# Reshaping a minibinder for a YceI-like protein

Our target is a lipid/polyisoprenoid-binding YceI-like domain-containing protein from *Flavobacterium*.

Target sequence: MRVFSLIFMITVALFSTPKDYLLVSTKQFIVRGTTSIGGFECNYDMNAKDTLYFNKAQKLNKISHSIPVKKFGCGNFILNHDFRKTLKEKEFPQIEIELSNFKNHNNQYSCDLILKLVGKQRVYKNLPLKINQNRLHGNIILNFSDFELTPPKKMGGAIKVGEEIELFINLYTQ

Starting binder: GALTPEQRERMEAGQAELLALYRRSKNPENKKAARMFLVGYPPDAPFYSEAQIAAAFAELDRLIRALRAE

This is the structural model for those sequences.
């Protein structure tokens, strides 16, 4: 095992060039919010495989998913309900996420993101991505007001919910 | 259904106590569990069953006991 690890390290070093592609096996979407007493997270995982080609102008180089709002897990049924109500799930049952135009220039990764949430669309061009051993990831900051939403009141205002929420996108590679 | 006025008053009182305990807690796991409950409780939550209402009160009582025992 250690001999194979050393050979692998040498091989990787000899071919340490920008990769033409990555194989994605698992995708994770995390919505993180803040409050006056700390943060909370709602997440959704999926095992949906894709091959990402960098620096290619191809229609097939897209990751596109329609995610039911009800499938996000926030840690308990109360937070799950609050998440659905805040996002008006009855009226807008799905979040749509599209990633495209993946680029790699000297290990500086990026893509384009189209987010459809509560019947509104936001486009993020050249979203920076970071790569760790087996994870390509990025995040964006959303404001409730960008989607004509109001942060919910908690305990009659004793707990203040922050205007900013973050969407984290994790693409796990093989 | 919605909590009755009596249940709402009891929930609000319990959550106020839990918040006070949370602020003093030194146990990271208890603090996280308490925060998740406190952030998740809206005053007008439409509980869909008596079982959900009972579960919410049971969790509240469990958290209060856990934080008191620190």
């Amino acid at each position: 095992m250690r001999v194979f690890s050393l050979i692998f390290m040498i091989t990787v070093a000899l071919f340490s060039t920008p990769k033409d592609y990555l194989l994605v096996s698992t995708k994770q979407f995390i919505v993180r919010g803040t409050t006056s007493i700390g943060g909370f997270e709602c997440n959704y995982d999926m095992n949906a495989k894709d091959t990402l080609y960098f620096n290619k102008a191809q229609k097939l180089n897209k990751i596109s998913h329609s995610i039911p709002v009800k499938k996000f897990g926030c840690g308990n049924f109360i937070l799950n309900h609050d998440f659905r109500k805040t996002l008006k799930e009855k009226e807008f049952p799905q979040i749509e996420i599209e990633l495209s135009n993946f680029k790699n220039h000297n290990n500086q990764y990026s893509c384009d993101l189209i987010l459809k949430l509560v019947g509104k669309q936001r486009v993020y061009k050249n979203l920076p991505l970071k790569i760790n051993q087996n994870r390509l990831h990025g995040n964006i900051i959303l404001n409730f007001s960008d989607f004509e939403l109001t942060p919910p009141k908690k305990m009659g205002g004793a707990i203040k919910v922050g205007e900013e929420i973050e969407l984290f996108i994790n693409l796990y590679t093989q | 259904g919605a909590l009755t006025p009596e249940q709402r008053e009891r929930m609000e009182a319990g959550q106020a106590e839990l918040l006070a305990l949370y602020r003093r807690s030194k146990n990271p796991e208890n603090k996280k569990a308490a925060r998740m409950f406190l952030v998740g409780y809206p005053p007008d939550a439409p509980f869909y069953s008596e079982a959900q209402i009972a579960a919410a009160f049971a969790e509240l009582d469990r958290l209060i006991r856990a934080l008191r025992a620190e």

Every structure here comes from a model, and every effect on binding is predicted from those structures rather than measured.

## 1. Position 39

Assuming the binder acquires leucine in place of Val39, we predict a complex about as stable as before. From the binder's second helix, valine meets the target's Thr35, Ile37 and Phe40 and makes a backbone hydrogen bond to its Lys154. The longer leucine keeps all but Phe40, while binder Leu19 loses target Ile37. We stay with valine.

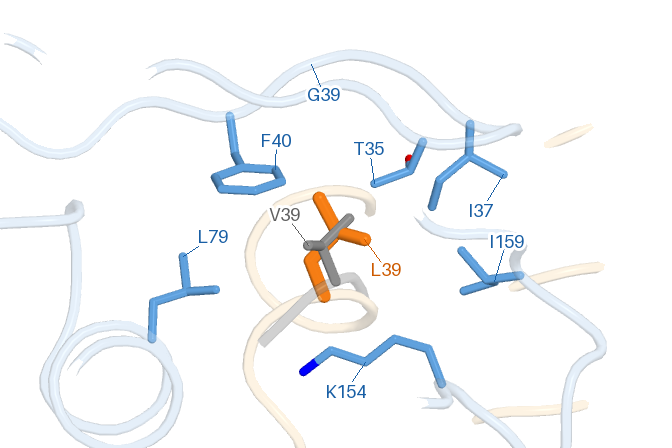
Leucine (orange) in place of Val39 (gray), with target residues in blue, including Thr35, Ile37, Phe40 and Lys154. These views use one predicted model apiece and draw its polar contacts as dashes; the discussion ignores those that don't recur across predictions.

## 2. Positions 41 and 52

Now we put methionine in place of Tyr41 and phenylalanine in place of Gln52. The predicted outcome for binding is an improvement. In the binder's loop, methionine settles against target Ile78, which tyrosine only grazes. On the third helix, phenylalanine covers the target's Phe77, Ile78 and His81, where glutamine reaches just Phe77.

Nearby contacts shift too: binder Glu59 gains Phe77, and binder Tyr48 loses its hydrogen bond to His81. Better burial of this greasy patch plausibly helps, though we cannot credit either mutation alone. Both go forward.

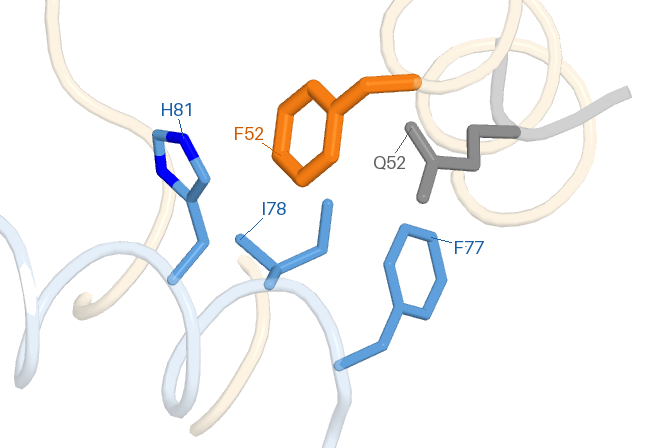
Phenylalanine in place of Gln52, beside target Phe77, Ile78 and His81.

## 3. Positions 39 and 44

Take alanine in place of Val39 with asparagine in place of Asp44: a large loss in predicted affinity. The model can no longer place the binder reliably. In the running best, loop residue Asp44 has no steady partner, whereas Val39 touches target Thr35 and Ile37. We might suspect the lost valine bulk, but the pair leaves that open. We keep neither.

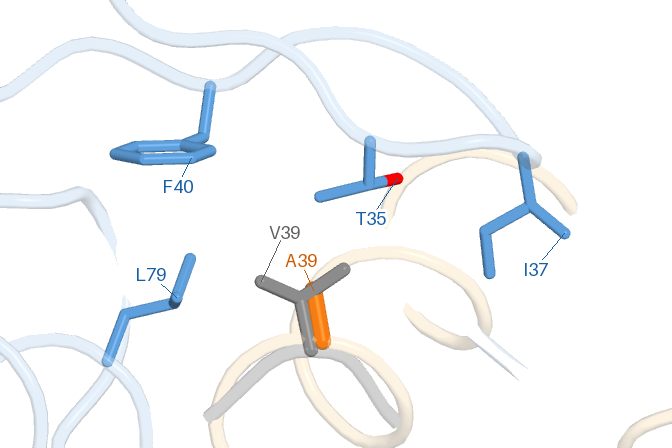
Alanine in place of Val39, with target Thr35, Ile37, Phe40 and Leu79.

## 4. Positions 37 and 52

The mutant with glycine in place of Phe37 and threonine in place of Phe52 should bind far less avidly than the running best. Its docking is uncertain. Both rings normally rest against target Ile78, so removing them probably uncovers that patch, and glycine may also loosen the second helix. The rings stay.

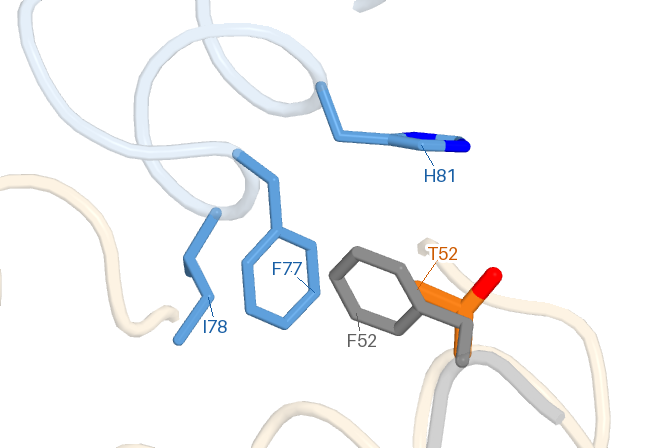
Threonine in place of Phe52, with target Phe77, Ile78 and His81.

## 5. Positions 35 and 52

With proline in place of Arg35 and valine in place of Phe52, we expect a much less stable complex. No dependable arrangement emerges. Arg35 lies along the target's Ile37 and Gly38 and hydrogen-bonds to its Gly39 backbone. Proline cannot donate that bond and may distort the second helix, while valine offers less surface than phenylalanine. We drop both mutations.

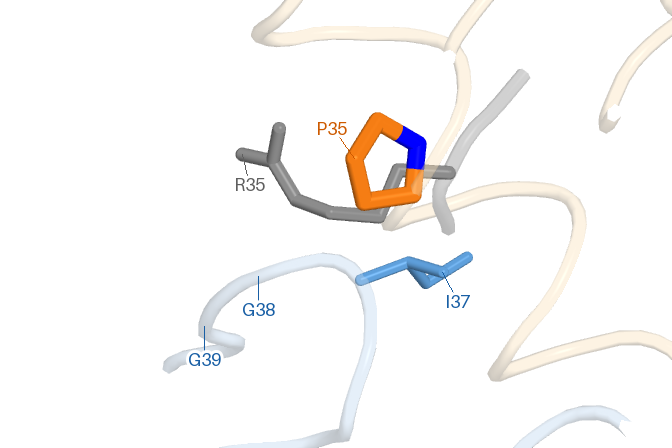
Proline in place of Arg35, near target Ile37, Gly38 and Gly39.

## 6. Position 35

Here we make one mutation, tyrosine in place of Arg35. The computed outcome is a steep decline in binding, again without a trustworthy structure. This time position 35 is isolated. A rigid ring presumably cannot follow the target loop and reach its backbone as flexible arginine does, so arginine remains.

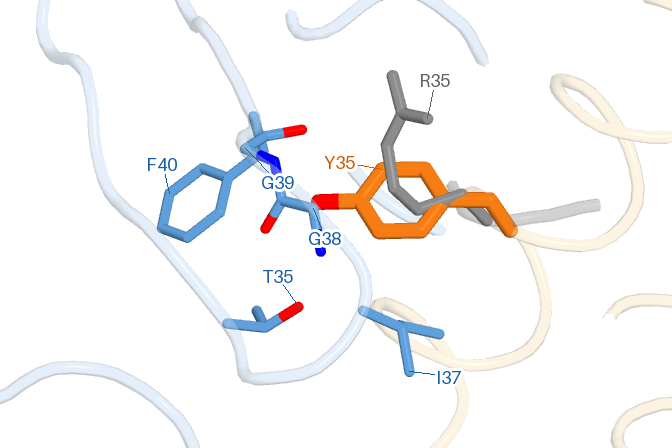
Tyrosine in place of Arg35, with target residues including Ile37, Gly38 and Gly39.

## 7. Position 38

Serine in place of Leu38, modelled against the target, gives a large loss in affinity. Leucine, on the second helix, leans against target Ile37; with serine, the binder's placement becomes doubtful. A small polar group is probably a poor partner for that hydrocarbon side chain. We retain leucine.

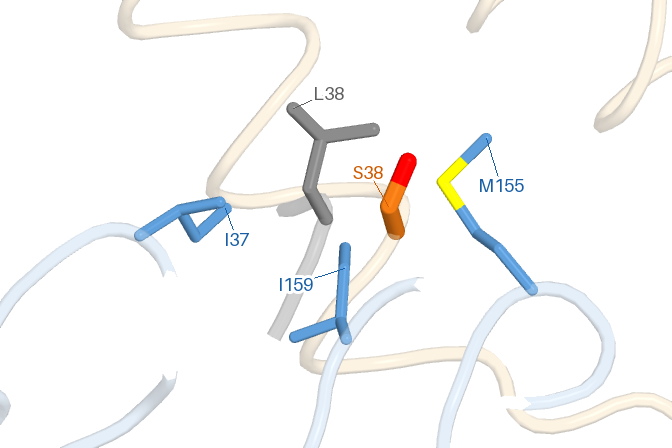
Serine in place of Leu38, with target Ile37, Met155 and Ile159.

## 8. Position 36

The mutant with arginine in place of Met36 should bind more avidly than the running best. From the second helix, methionine contacts the target's Gly75, Asn76 and Leu79. Arginine keeps Gly75 and Leu79 and adds a hydrogen bond to the backbone of target Cys74. Its long stem seems to stand in for methionine while its tip supplies a donor. We carry it forward.

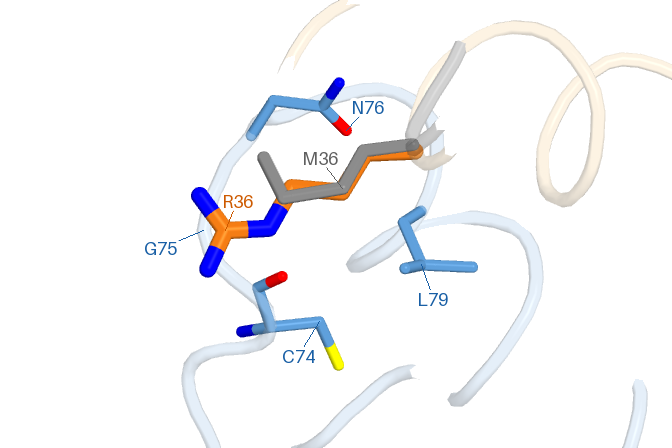
Arginine in place of Met36, beside target Cys74, Gly75, Asn76 and Leu79.

## 9. Position 22

If the binder acquires histidine in place of Tyr22, the complex is predicted to be more stable. This first-helix position still touches target Ile37 but gives up a hydrogen bond to its backbone. Meanwhile, binder Leu19 comes into contact with Ile37. Perhaps the smaller ring allows a closer fit that outweighs the bond. Histidine joins the running best.

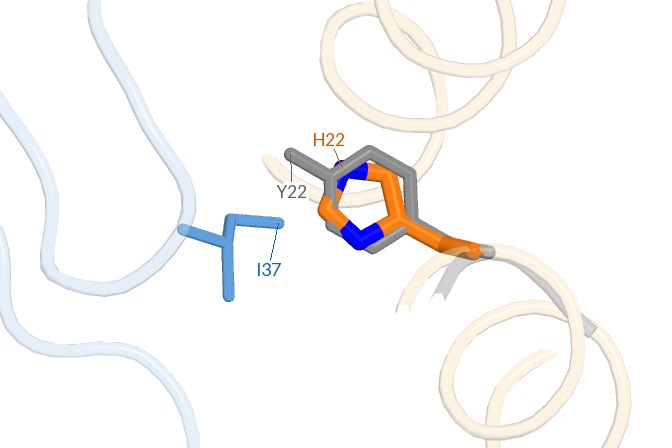
Histidine in place of Tyr22, next to target Ile37.

## 10. Positions 38 and 59

We put phenylalanine in place of Leu38 and serine in place of Glu59, and predicted binding declines sharply. The ring keeps target Ile37 and adds Met155 and Ile159. But serine, on the third helix, loses target Phe77 and only brushes Ile78, and the binder's Leu19, Arg36 and Val39 each shed a partner. The ring may displace its neighbours, or the shorter serine may be costly. Neither is kept.

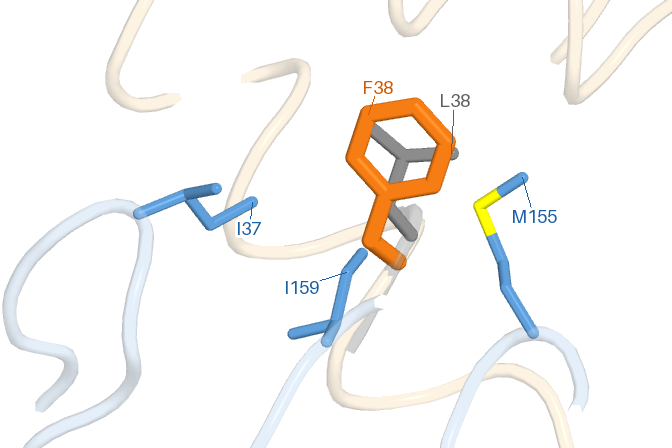
Phenylalanine in place of Leu38, with target Ile37, Met155 and Ile159.

## 11. Positions 40 and 42

Consider isoleucine in place of Gly40 with aspartate in place of Pro42: a large loss in computed affinity. The bound arrangement is unresolved. Gly40, on the second helix, sits just within reach of the target's Ile78, Leu79 and Asp82, so a branched side chain may lack room. Pro42, in the loop, skims target Lys153 and Lys154. We cannot separate the effects here, and discard the pair.

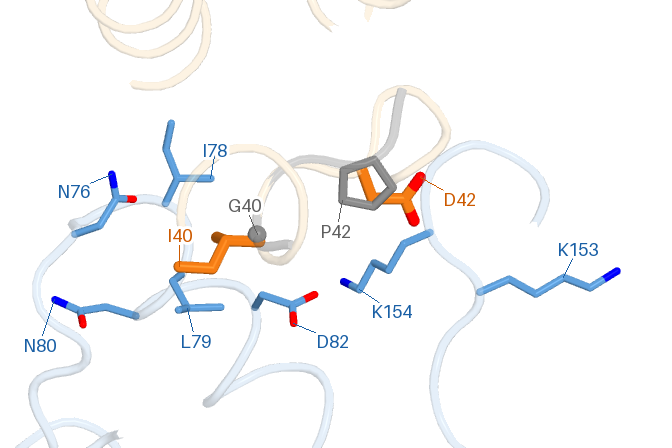
Isoleucine in place of Gly40 and aspartate in place of Pro42, laid onto the earlier design's pose near target Ile78, Leu79, Asp82, Lys153 and Lys154.

## 12. Position 36

The mutant with asparagine in place of Arg36 should bind much less avidly than the running best. Asparagine retains target Leu79 but loses Gly75, Asn76 and the hydrogen bond to Cys74. It can donate hydrogen bonds, yet is apparently too short to make this one. Arginine stays.

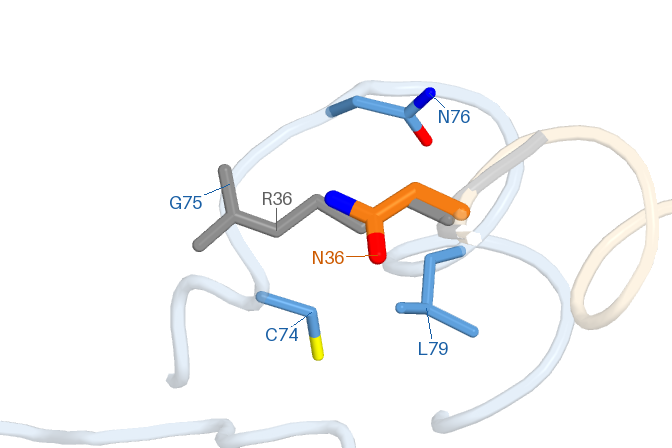
Asparagine in place of Arg36, with target Cys74, Gly75, Asn76 and Leu79.

## 13. Positions 42 and 47

Assuming the binder takes aspartate in place of both Pro42 and Phe47, we predict a far more stable complex. The contacts do little to explain it. In the loop, Asp42 has no consistent partner, and Asp47 only grazes target His81 and Lys90. Elsewhere, binder Glu59 gains target Ile78, and binder Arg36 loses target Asn76.

Negative charge may suit the target's nearby lysines, although no salt bridge appears. We keep both mutations. Since Asp42 is tolerated here, isoleucine becomes the likelier problem in step 11.

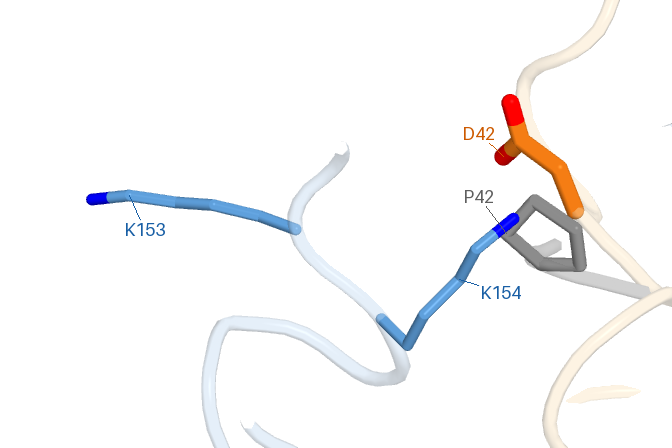
Aspartate in place of Pro42, with target Lys153 and Lys154.

## 14. Position 39

We put arginine in place of Val39, and the predicted outcome for binding is a decline. Arginine preserves valine's contacts, reaches target Val161 and forms a salt bridge with target Asp82. However, it also brings positive charge close to target Lys154. That repulsion, or the cost of burying a charge among nonpolar groups, may outweigh the gains. We keep valine.

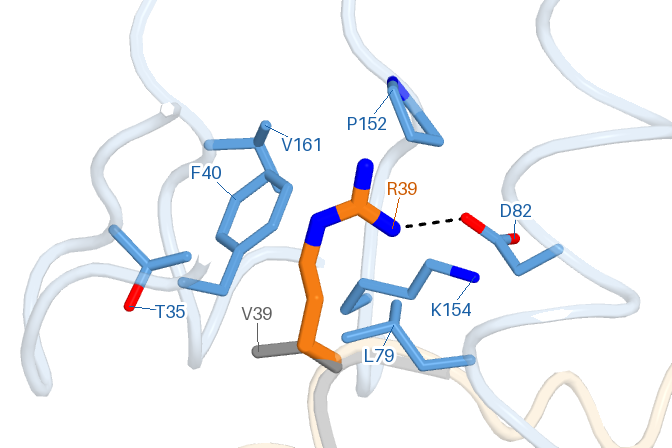
Arginine in place of Val39, among target residues including Phe40, Asp82, Lys154 and Val161.

## 15. Position 36

Asparagine in place of Arg36, now alongside the two new loop aspartates, gives a loss in predicted affinity. Again target Leu79 stays in contact while Gly75 and the Cys74 hydrogen bond are lost. Binder Val39 picks up target Ile37, apparently too little to compensate. Arginine remains.

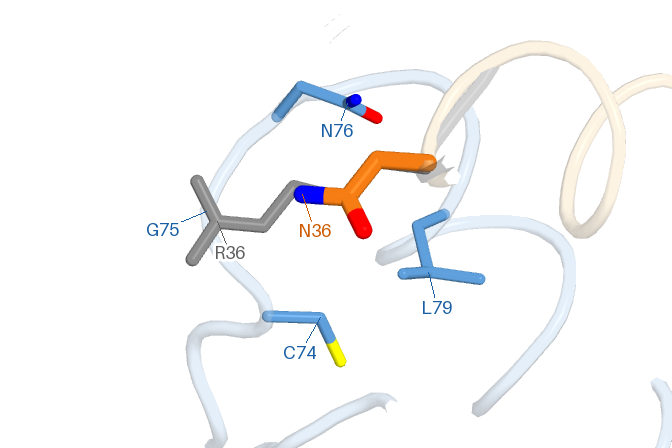
Asparagine in place of Arg36, near target Cys74, Gly75, Asn76 and Leu79.

## What this target wants

Our best design carries His22, Arg36, Met41, Asp42, Asp47 and Phe52, and is predicted to bind far better than the start.

Its sequence: GALTPEQRERMEAGQAELLALHRRSKNPENKKAARRFLVGMDPDAPDYSEAFIAAAFAELDRLIRALRAE

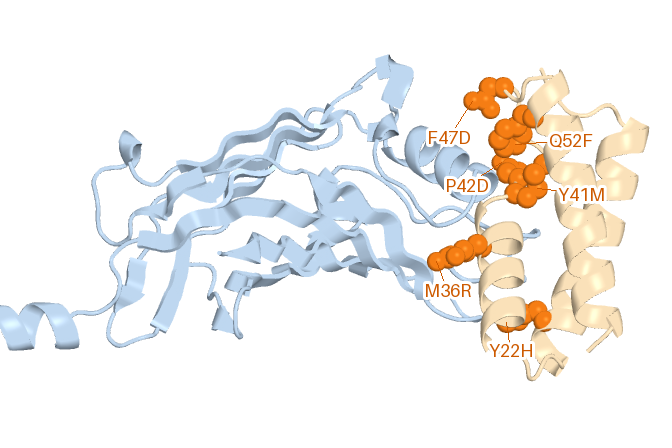
The whole final complex, with the target pale blue, the binder pale orange and side chains that differ from the start as orange spheres.

The predictions favor covering two hydrophobic patches. Around the target's Ile37 and Met155, the binder uses Gln15, Leu19, His22 and Leu38, with histidine preferred over tyrosine at 22. Over the target's Phe77 and Ile78, it sets the large nonpolar Phe37, Met41 and Phe52, supported by Ala55 and Glu59.

They also favor long hydrogen-bond donors, the binder's Arg35 and Arg36, reaching the target backbone at Gly39 and Cys74. Binder position 39 suits a modest aliphatic side chain, valine or leucine, and loop positions 42 and 47 do well as a pair of aspartates.

On single-mutation evidence, the predictions argue against tyrosine at 35, a short amide at 36, serine at 38 and arginine at 39. More tentatively, from paired mutations, they suggest we avoid shrinking 39 or 59, enlarging 38 or 40, or stripping the rings from 37 and 52.